# Designing a minibinder against the toxin HicA

A histidine sits at the start of a strand on HicA, just after a glycine and a serine in the preceding loop. Its ring can both pack against other side chains and form hydrogen bonds, so a binder has several ways to meet it. Our target is the HicA toxin from Acidobacteriota, possibly a single domain of it, and our binder is a helical miniprotein of 82 residues.

Target sequence: MVPARELIRFLLRHGYRKVRQAGSHLILEHPTRKPLVIPVHAGDLPKGLFLKILKDADFTLEDFRRD

Starting binder: MSKLEKFLEFSERLMAKARELGKIDVPFLKAIADLAKERGEKSLKDMFSLAKQVIETAEGMHGVSHSEVLKDLEEAKKEILQ

Here is the predicted structure of the unmutated complex.
Amino acid sequence: MVPARELIRFLLRHGYRKVRQAGSHLILEHPTRKPLVIPVHAGDLPKGLFLKILKDADFTLEDFRRD
Amino acid sequence: MSKLEKFLEFSERLMAKARELGKIDVPFLKAIADLAKERGEKSLKDMFSLAKQVIETAEGMHGVSHSEVLKDLEEAKKEILQ
């Protein structure tokens, strides 16, 4: 499990910005990367979902850990 | 019909299916449709990506499969964006 806020913090530091929050999800956008959906009311993310979101954003787990 | 109009019709069917299945964020699917209206036809590739992501998020959060819905989404994407 990974805290959603830590993933969001990482993404914001790497050029994503918050665009819209609706229901229990946040949309993040980036000038050159794929837009992302992040669940925000769950608190923690299952590891598989966390890794999928990183992959969708074209980051590796090493990118996340190094930051 | 325009690609945008086709997407909005598909979006209504997707929301109805999501309500039937439960545990999928229907207000968020509505927000995707609203963004498509605001941003127009050129946004649709991103809107399909966001729709796919919320369905996959439901799978990951609840330990379930929505492969039928994801297949319908991919087929609609091919049909509308070609």

All structures and outcomes here come from computation, and none from measurement.

The histidine is target H25, and binder residues D25, F28 and V54 all touch it at the start. The binder's second helix also meets target R20, I27 and E29, while its third helix runs along target P35, L36 and V37 toward L49 and K52. Each design mutates the best one so far, which we call the reference, and is compared with it.

## 1. V54A

With V54A, the modelled interface improves. In the binder's third helix, valine rests against target H25, whereas the smaller alanine leaves the histidine and only grazes target V37. Losing a contact can therefore help, perhaps because the branched valine crowds the ring. This design becomes the reference.

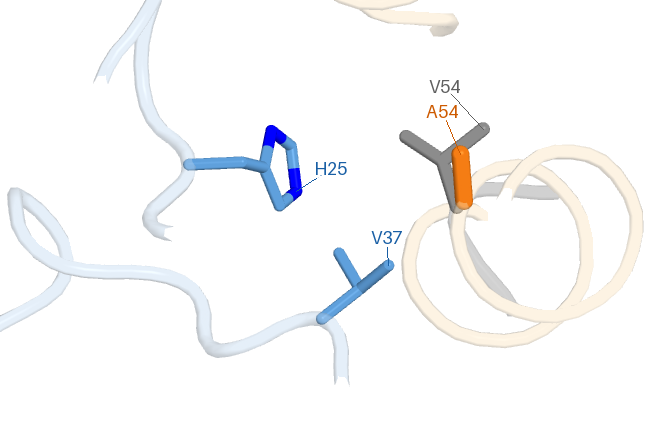
V54A beside target H25 and V37, with the old side chain in gray, the new one in orange and target residues in blue. Here and below, any dashes link polar atoms that lie close in one sampled model; the text follows the consensus of the predictions, so the two can differ.

## 2. D46E

D46E leaves predicted binding essentially unchanged. Either acid at this third-helix position lies against target P35, but the longer glutamate also approaches the like-charged target E29. Elsewhere, binder M61 gains contact with target P39. These small effects may cancel, and the reference keeps its aspartate.

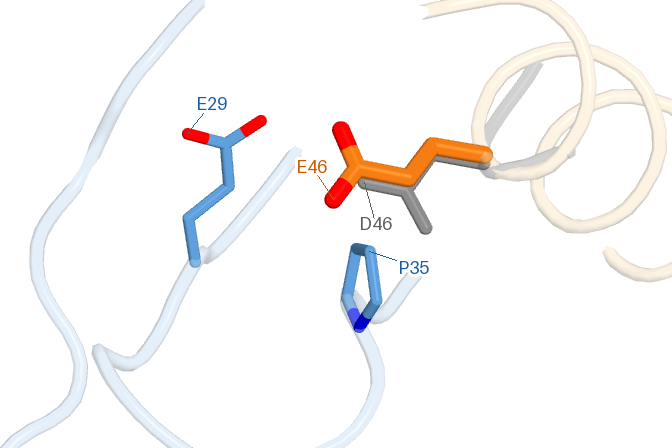
D46E with target E29 and P35.

## 3. L35I

The L35I design ranks about level with the reference and is not carried forward. Leucine in the binder's second helix leans on target R20, and isoleucine does the same. Arginine has a hydrocarbon stem beneath its charged tip, which seems to accept either nonpolar shape.

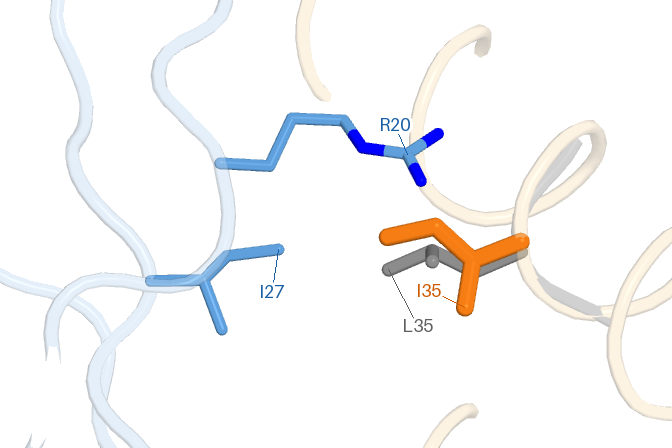
L35I with target R20 and I27.

## 4. L35D

L35D makes predicted binding much weaker. Aspartate replaces the nonpolar contact on target R20 with a salt bridge, while binder E38 loses its own bridge to that arginine. The binder thus appears to give up packing merely to move a charge pair from one residue to another. Before adding a salt bridge, check whether the target residue already has a partner.

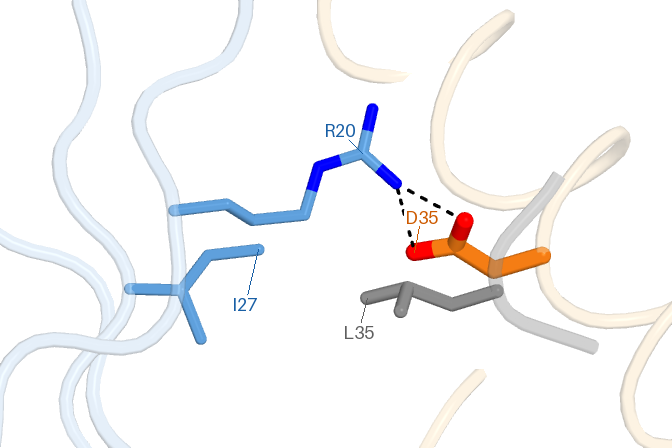
L35D with target R20 and I27.

## 5. F28Y+E56R

The F28Y+E56R design is far less likely to bind, by the model. In the second helix, tyrosine keeps phenylalanine's contacts with target H25, I27 and V37 but loses A22. In the third, arginine gives up glutamate's salt bridge to target K52 and hardly reaches that like-charged lysine. Binder L50 also slips off target V37. Either the added hydroxyl or the reversed charge could be costly, and this design cannot separate them.

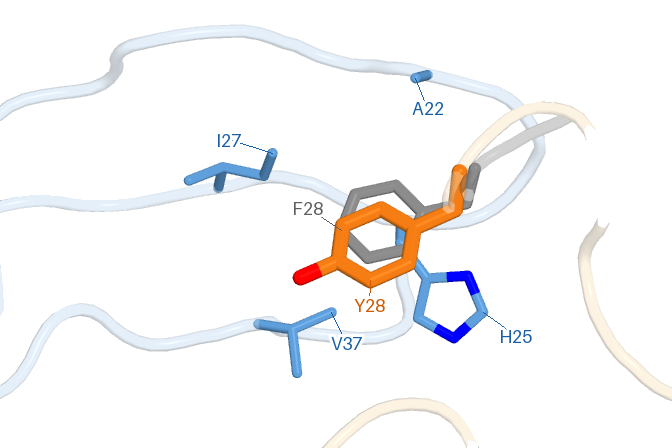
F28Y with target A22, H25, I27 and V37.

## 6. D25N

Under D25N, the modelled interface deteriorates. The binder's aspartate sits in a loop, where it nestles against target G23 and H25 and hydrogen bonds to H25 and the backbone of S24. Asparagine holds on to the histidine but loses the target loop. Since the two side chains are nearly the same size, the charged carboxylate is probably the better hydrogen bond acceptor here.

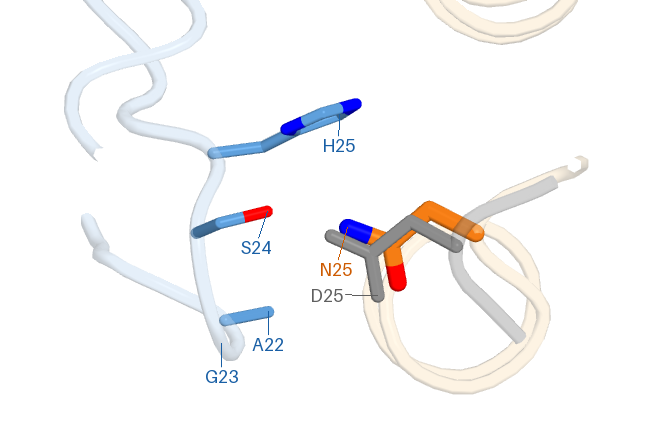
D25N with target A22, G23, S24 and H25.

## 7. M61V

Mutating binder M61 to valine reduces predicted binding. Methionine extends from the third helix to target A42, P46 and L49, while valine makes no lasting contact. Both are nonpolar, so the difference is likely one of reach.

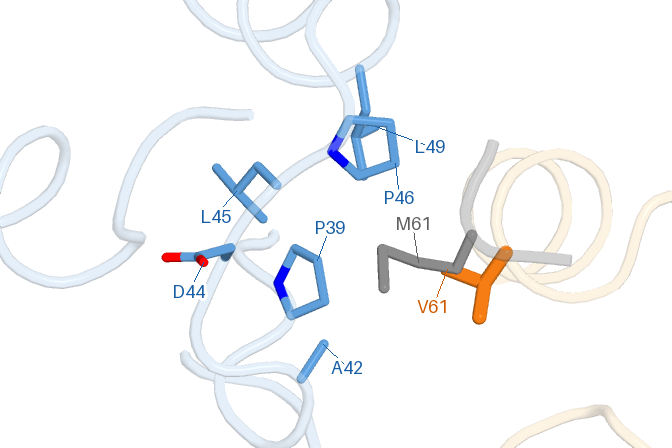
M61V with nearby target residues, including A42, P46 and L49.

## 8. E38R

E38R ranks lower than the reference. Glutamate in the second helix forms a salt bridge with target R20, and the mutation puts a positive charge beside that arginine instead. Exchanging attraction for repulsion is the likely cost.

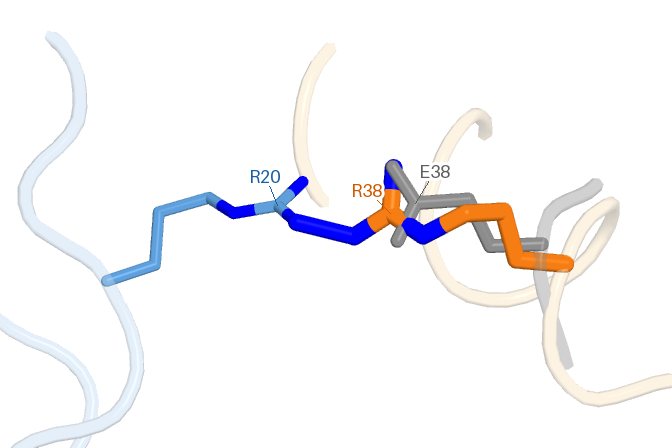
E38R with target R20.

## 9. D25Q

With D25Q, predicted binding is greatly reduced. Glutamine still touches target H25, but the contact with target G23 and the hydrogen bonds to H25 and the S24 backbone are gone. Being both neutral and longer than aspartate, it seems unable to place its polar end usefully.

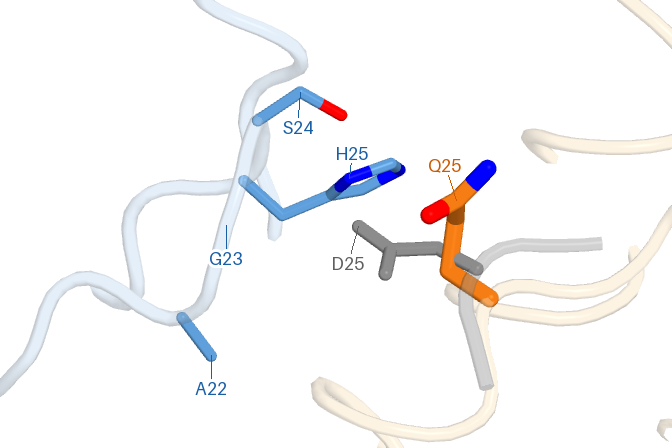
D25Q with target A22, G23, S24 and H25.

## 10. D25S

D25S gives a design that the model considers less likely to bind. Serine only brushes target H25 and retains none of aspartate's hydrogen bonds, and binder L50 loses target V37. The penalty is milder than for glutamine, possibly because a short side chain is easier to accommodate than an overlong one.

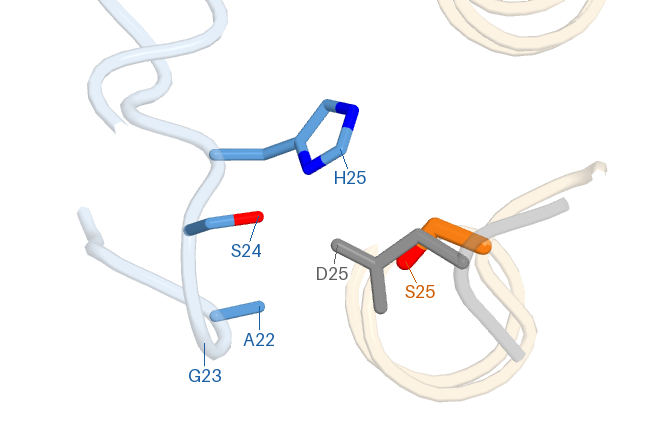
D25S with target A22, G23, S24 and H25.

## 11. D25E

The D25E design ranks far lower. Glutamate preserves the charge and hydrogen bonds to target S24 and H25, yet it loses the S24 backbone and the contact with G23. Binder F28 also parts from target A22. Taken with the other mutations at this position, this suggests that the site needs aspartate's length as well as its charge.

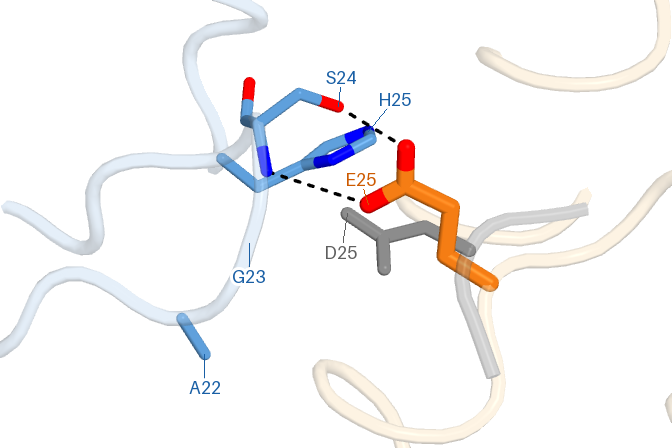
D25E with target A22, G23, S24 and H25.

## 12. E5K+F28M

After E5K+F28M, predicted binding is about the same, so the reference stands. Position 5, in the binder's first helix, has no persistent target contact with either residue. Methionine at 28 covers target A22, H25 and I27 but not V37, while binder P27 picks up target G23 and binder M61 picks up target P39. A flexible nonpolar chain can apparently stand in for the ring, at least in this pairing.

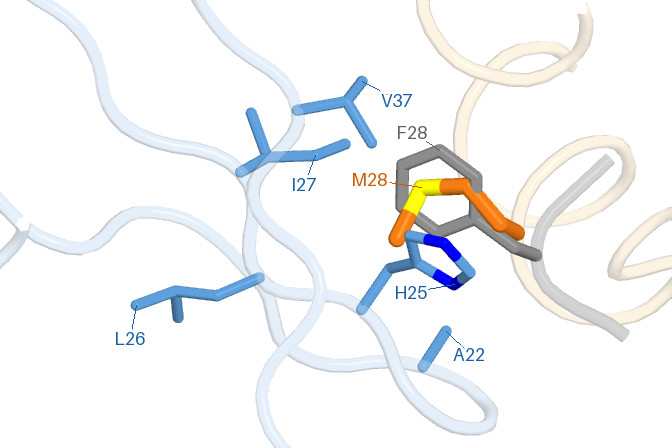
F28M with target A22, H25, L26, I27 and V37.

## 13. L35N

L35N causes the modelled interface to deteriorate sharply. Leucine lies against target R20, but the model cannot place the mutant reliably, so there are no new contacts to explain the result. With isoleucine tolerated and both aspartate and asparagine penalized, the position appears to need a nonpolar side chain.

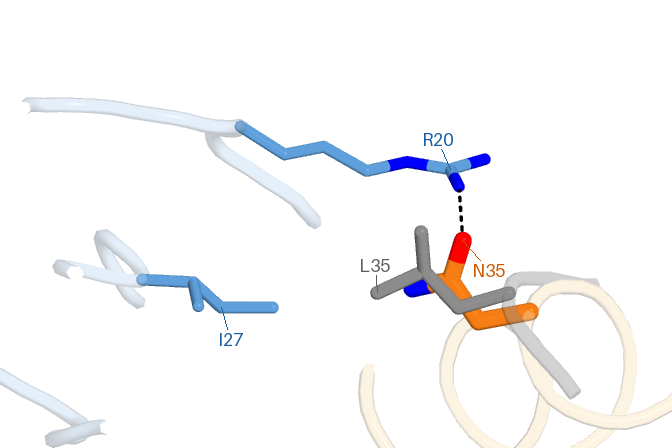
L35N with target R20 and I27.

## 14. F28M+G60F

F28M+G60F makes predicted binding much stronger. Glycine in the third helix scarcely reaches target P46, whereas phenylalanine spreads over G48, L49 and K52 on a target helix. Methionine again contacts target A22, H25 and I27 and gives up V37, and binder D25 loses its contact with target G23.

Target G48 has no side chain, which plausibly leaves room for a ring to settle between the leucine and the lysine's stem. The neutral result for F28M in design 12 fits that reading, but G60F is never tested alone, so the gain belongs to the pair. Both mutations enter the reference.

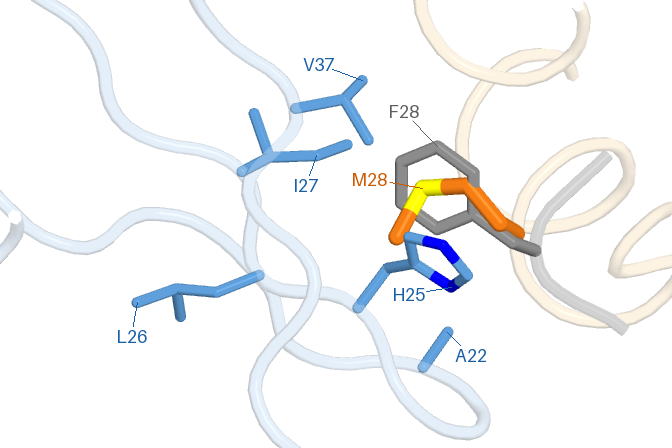
F28M with target A22, H25, L26, I27 and V37.

## 15. L35V+L50E

The L35V+L50E design ranks far below the new reference. Binder L35 now touches target V19 and R20, and valine keeps only R20. In the third helix, L50 lies on target I27, P35, L36 and V37. Glutamate loses I27 and L36, forms a salt bridge with target R20 and comes near the like-charged target E29.

Binder T57 gains contact with target L49, but binder E38 loses its bridge to target R20, and binder R39 ends up near that same arginine. Lost packing and disturbed charge pairs may both contribute, though neither mutation can be blamed alone.

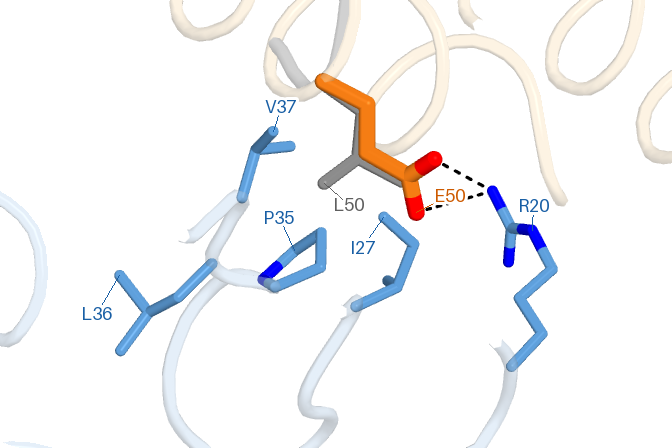
L50E with target R20, I27, P35, L36 and V37.

## 16. G63N

G63N has no appreciable effect on predicted binding. Neither glycine nor asparagine in this binder loop engages the target consistently, which fits the outcome. The reference retains glycine.

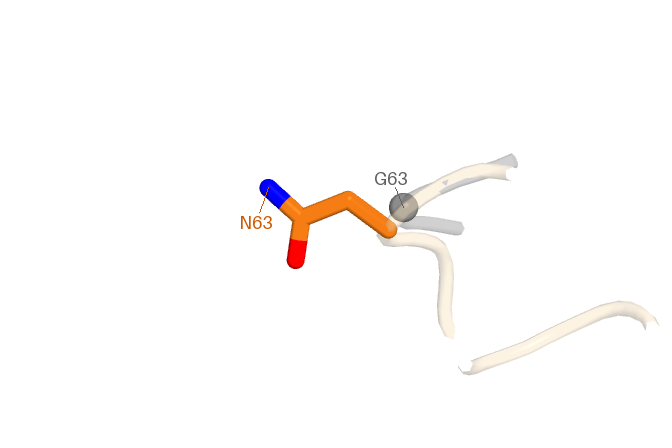
G63N, with no target residue close enough to be drawn.

## 17. D25M+E56M

With D25M+E56M, the binder is much less likely to bind, by the model. Methionine at 25 falls away from the target, forfeiting the hydrogen bonds to target S24 and H25. Methionine at 56 stays against target K52 but cannot form a salt bridge. Earlier designs make the loss of aspartate a plausible cause, although each mutation's share is unknown.

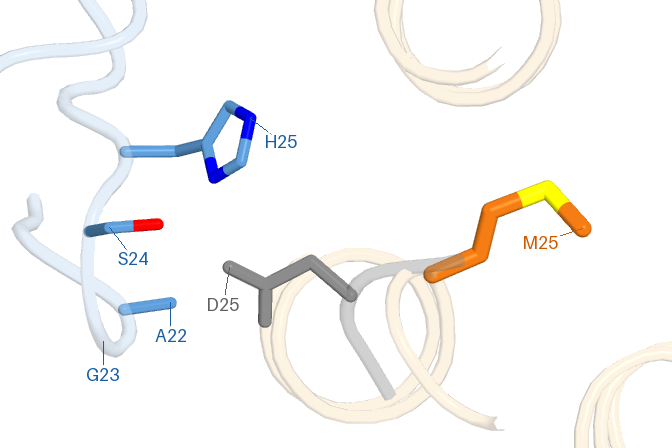
D25M with target A22, G23, S24 and H25.

## 18. T57S

T57S improves predicted binding. Threonine in the third helix rests on target P39, whereas serine instead touches target H25 and hydrogen bonds to it. Binder D25 also regains target G23. Removing the methyl group may free the hydroxyl to face the histidine. The mutation is carried forward.

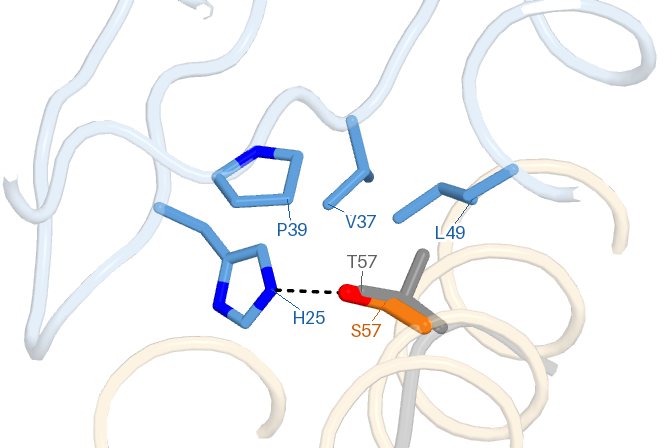
T57S with target H25, V37, P39 and L49.

## The final design and what HicA asks of a binder

The best design overall is F28M+V54A+T57S+G60F. It ranks far higher than the starting binder, and its interface is predicted with confidence.

Final binder: MSKLEKFLEFSERLMAKARELGKIDVPMLKAIADLAKERGEKSLKDMFSLAKQAIESAEFMHGVSHSEVLKDLEEAKKEILQ

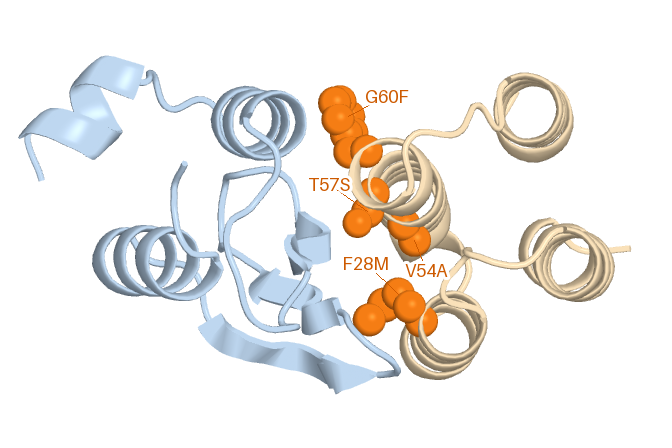
The whole final complex, with the target in pale blue, the binder in pale orange and side chains that differ from the start as orange spheres.

Around target H25, the predictions favor short, well-placed side chains. Binder position 25 needs aspartate, which bonds to the histidine and its neighboring loop, and every replacement tried there ranks lower. Serine at 57 adds a hydrogen bond to the histidine, and alanine is preferred to valine at 54.

Beyond these polar contacts, the model favors nonpolar side chains with enough reach. Methionine or phenylalanine at binder position 28 covers target A22, H25 and I27, leucine or isoleucine at 35 lies against target R20, and leucine at 50 rests on target I27 and P35 through V37. Phenylalanine at 60, introduced together with M28, covers target G48, L49 and K52, and methionine at 61 reaches target P46 and L49.

The favored design also pairs binder E38 with target R20, binder R39 with target E29 and binder E56 with target K52, while binder Q53 hydrogen bonds to the backbone of target P35 and V37. Of these, only E38 is tested on its own. The predictions argue against reversing that charge, putting a small polar residue at 35, shortening 61 to valine, or altering either the length or the charge of the aspartate at 25.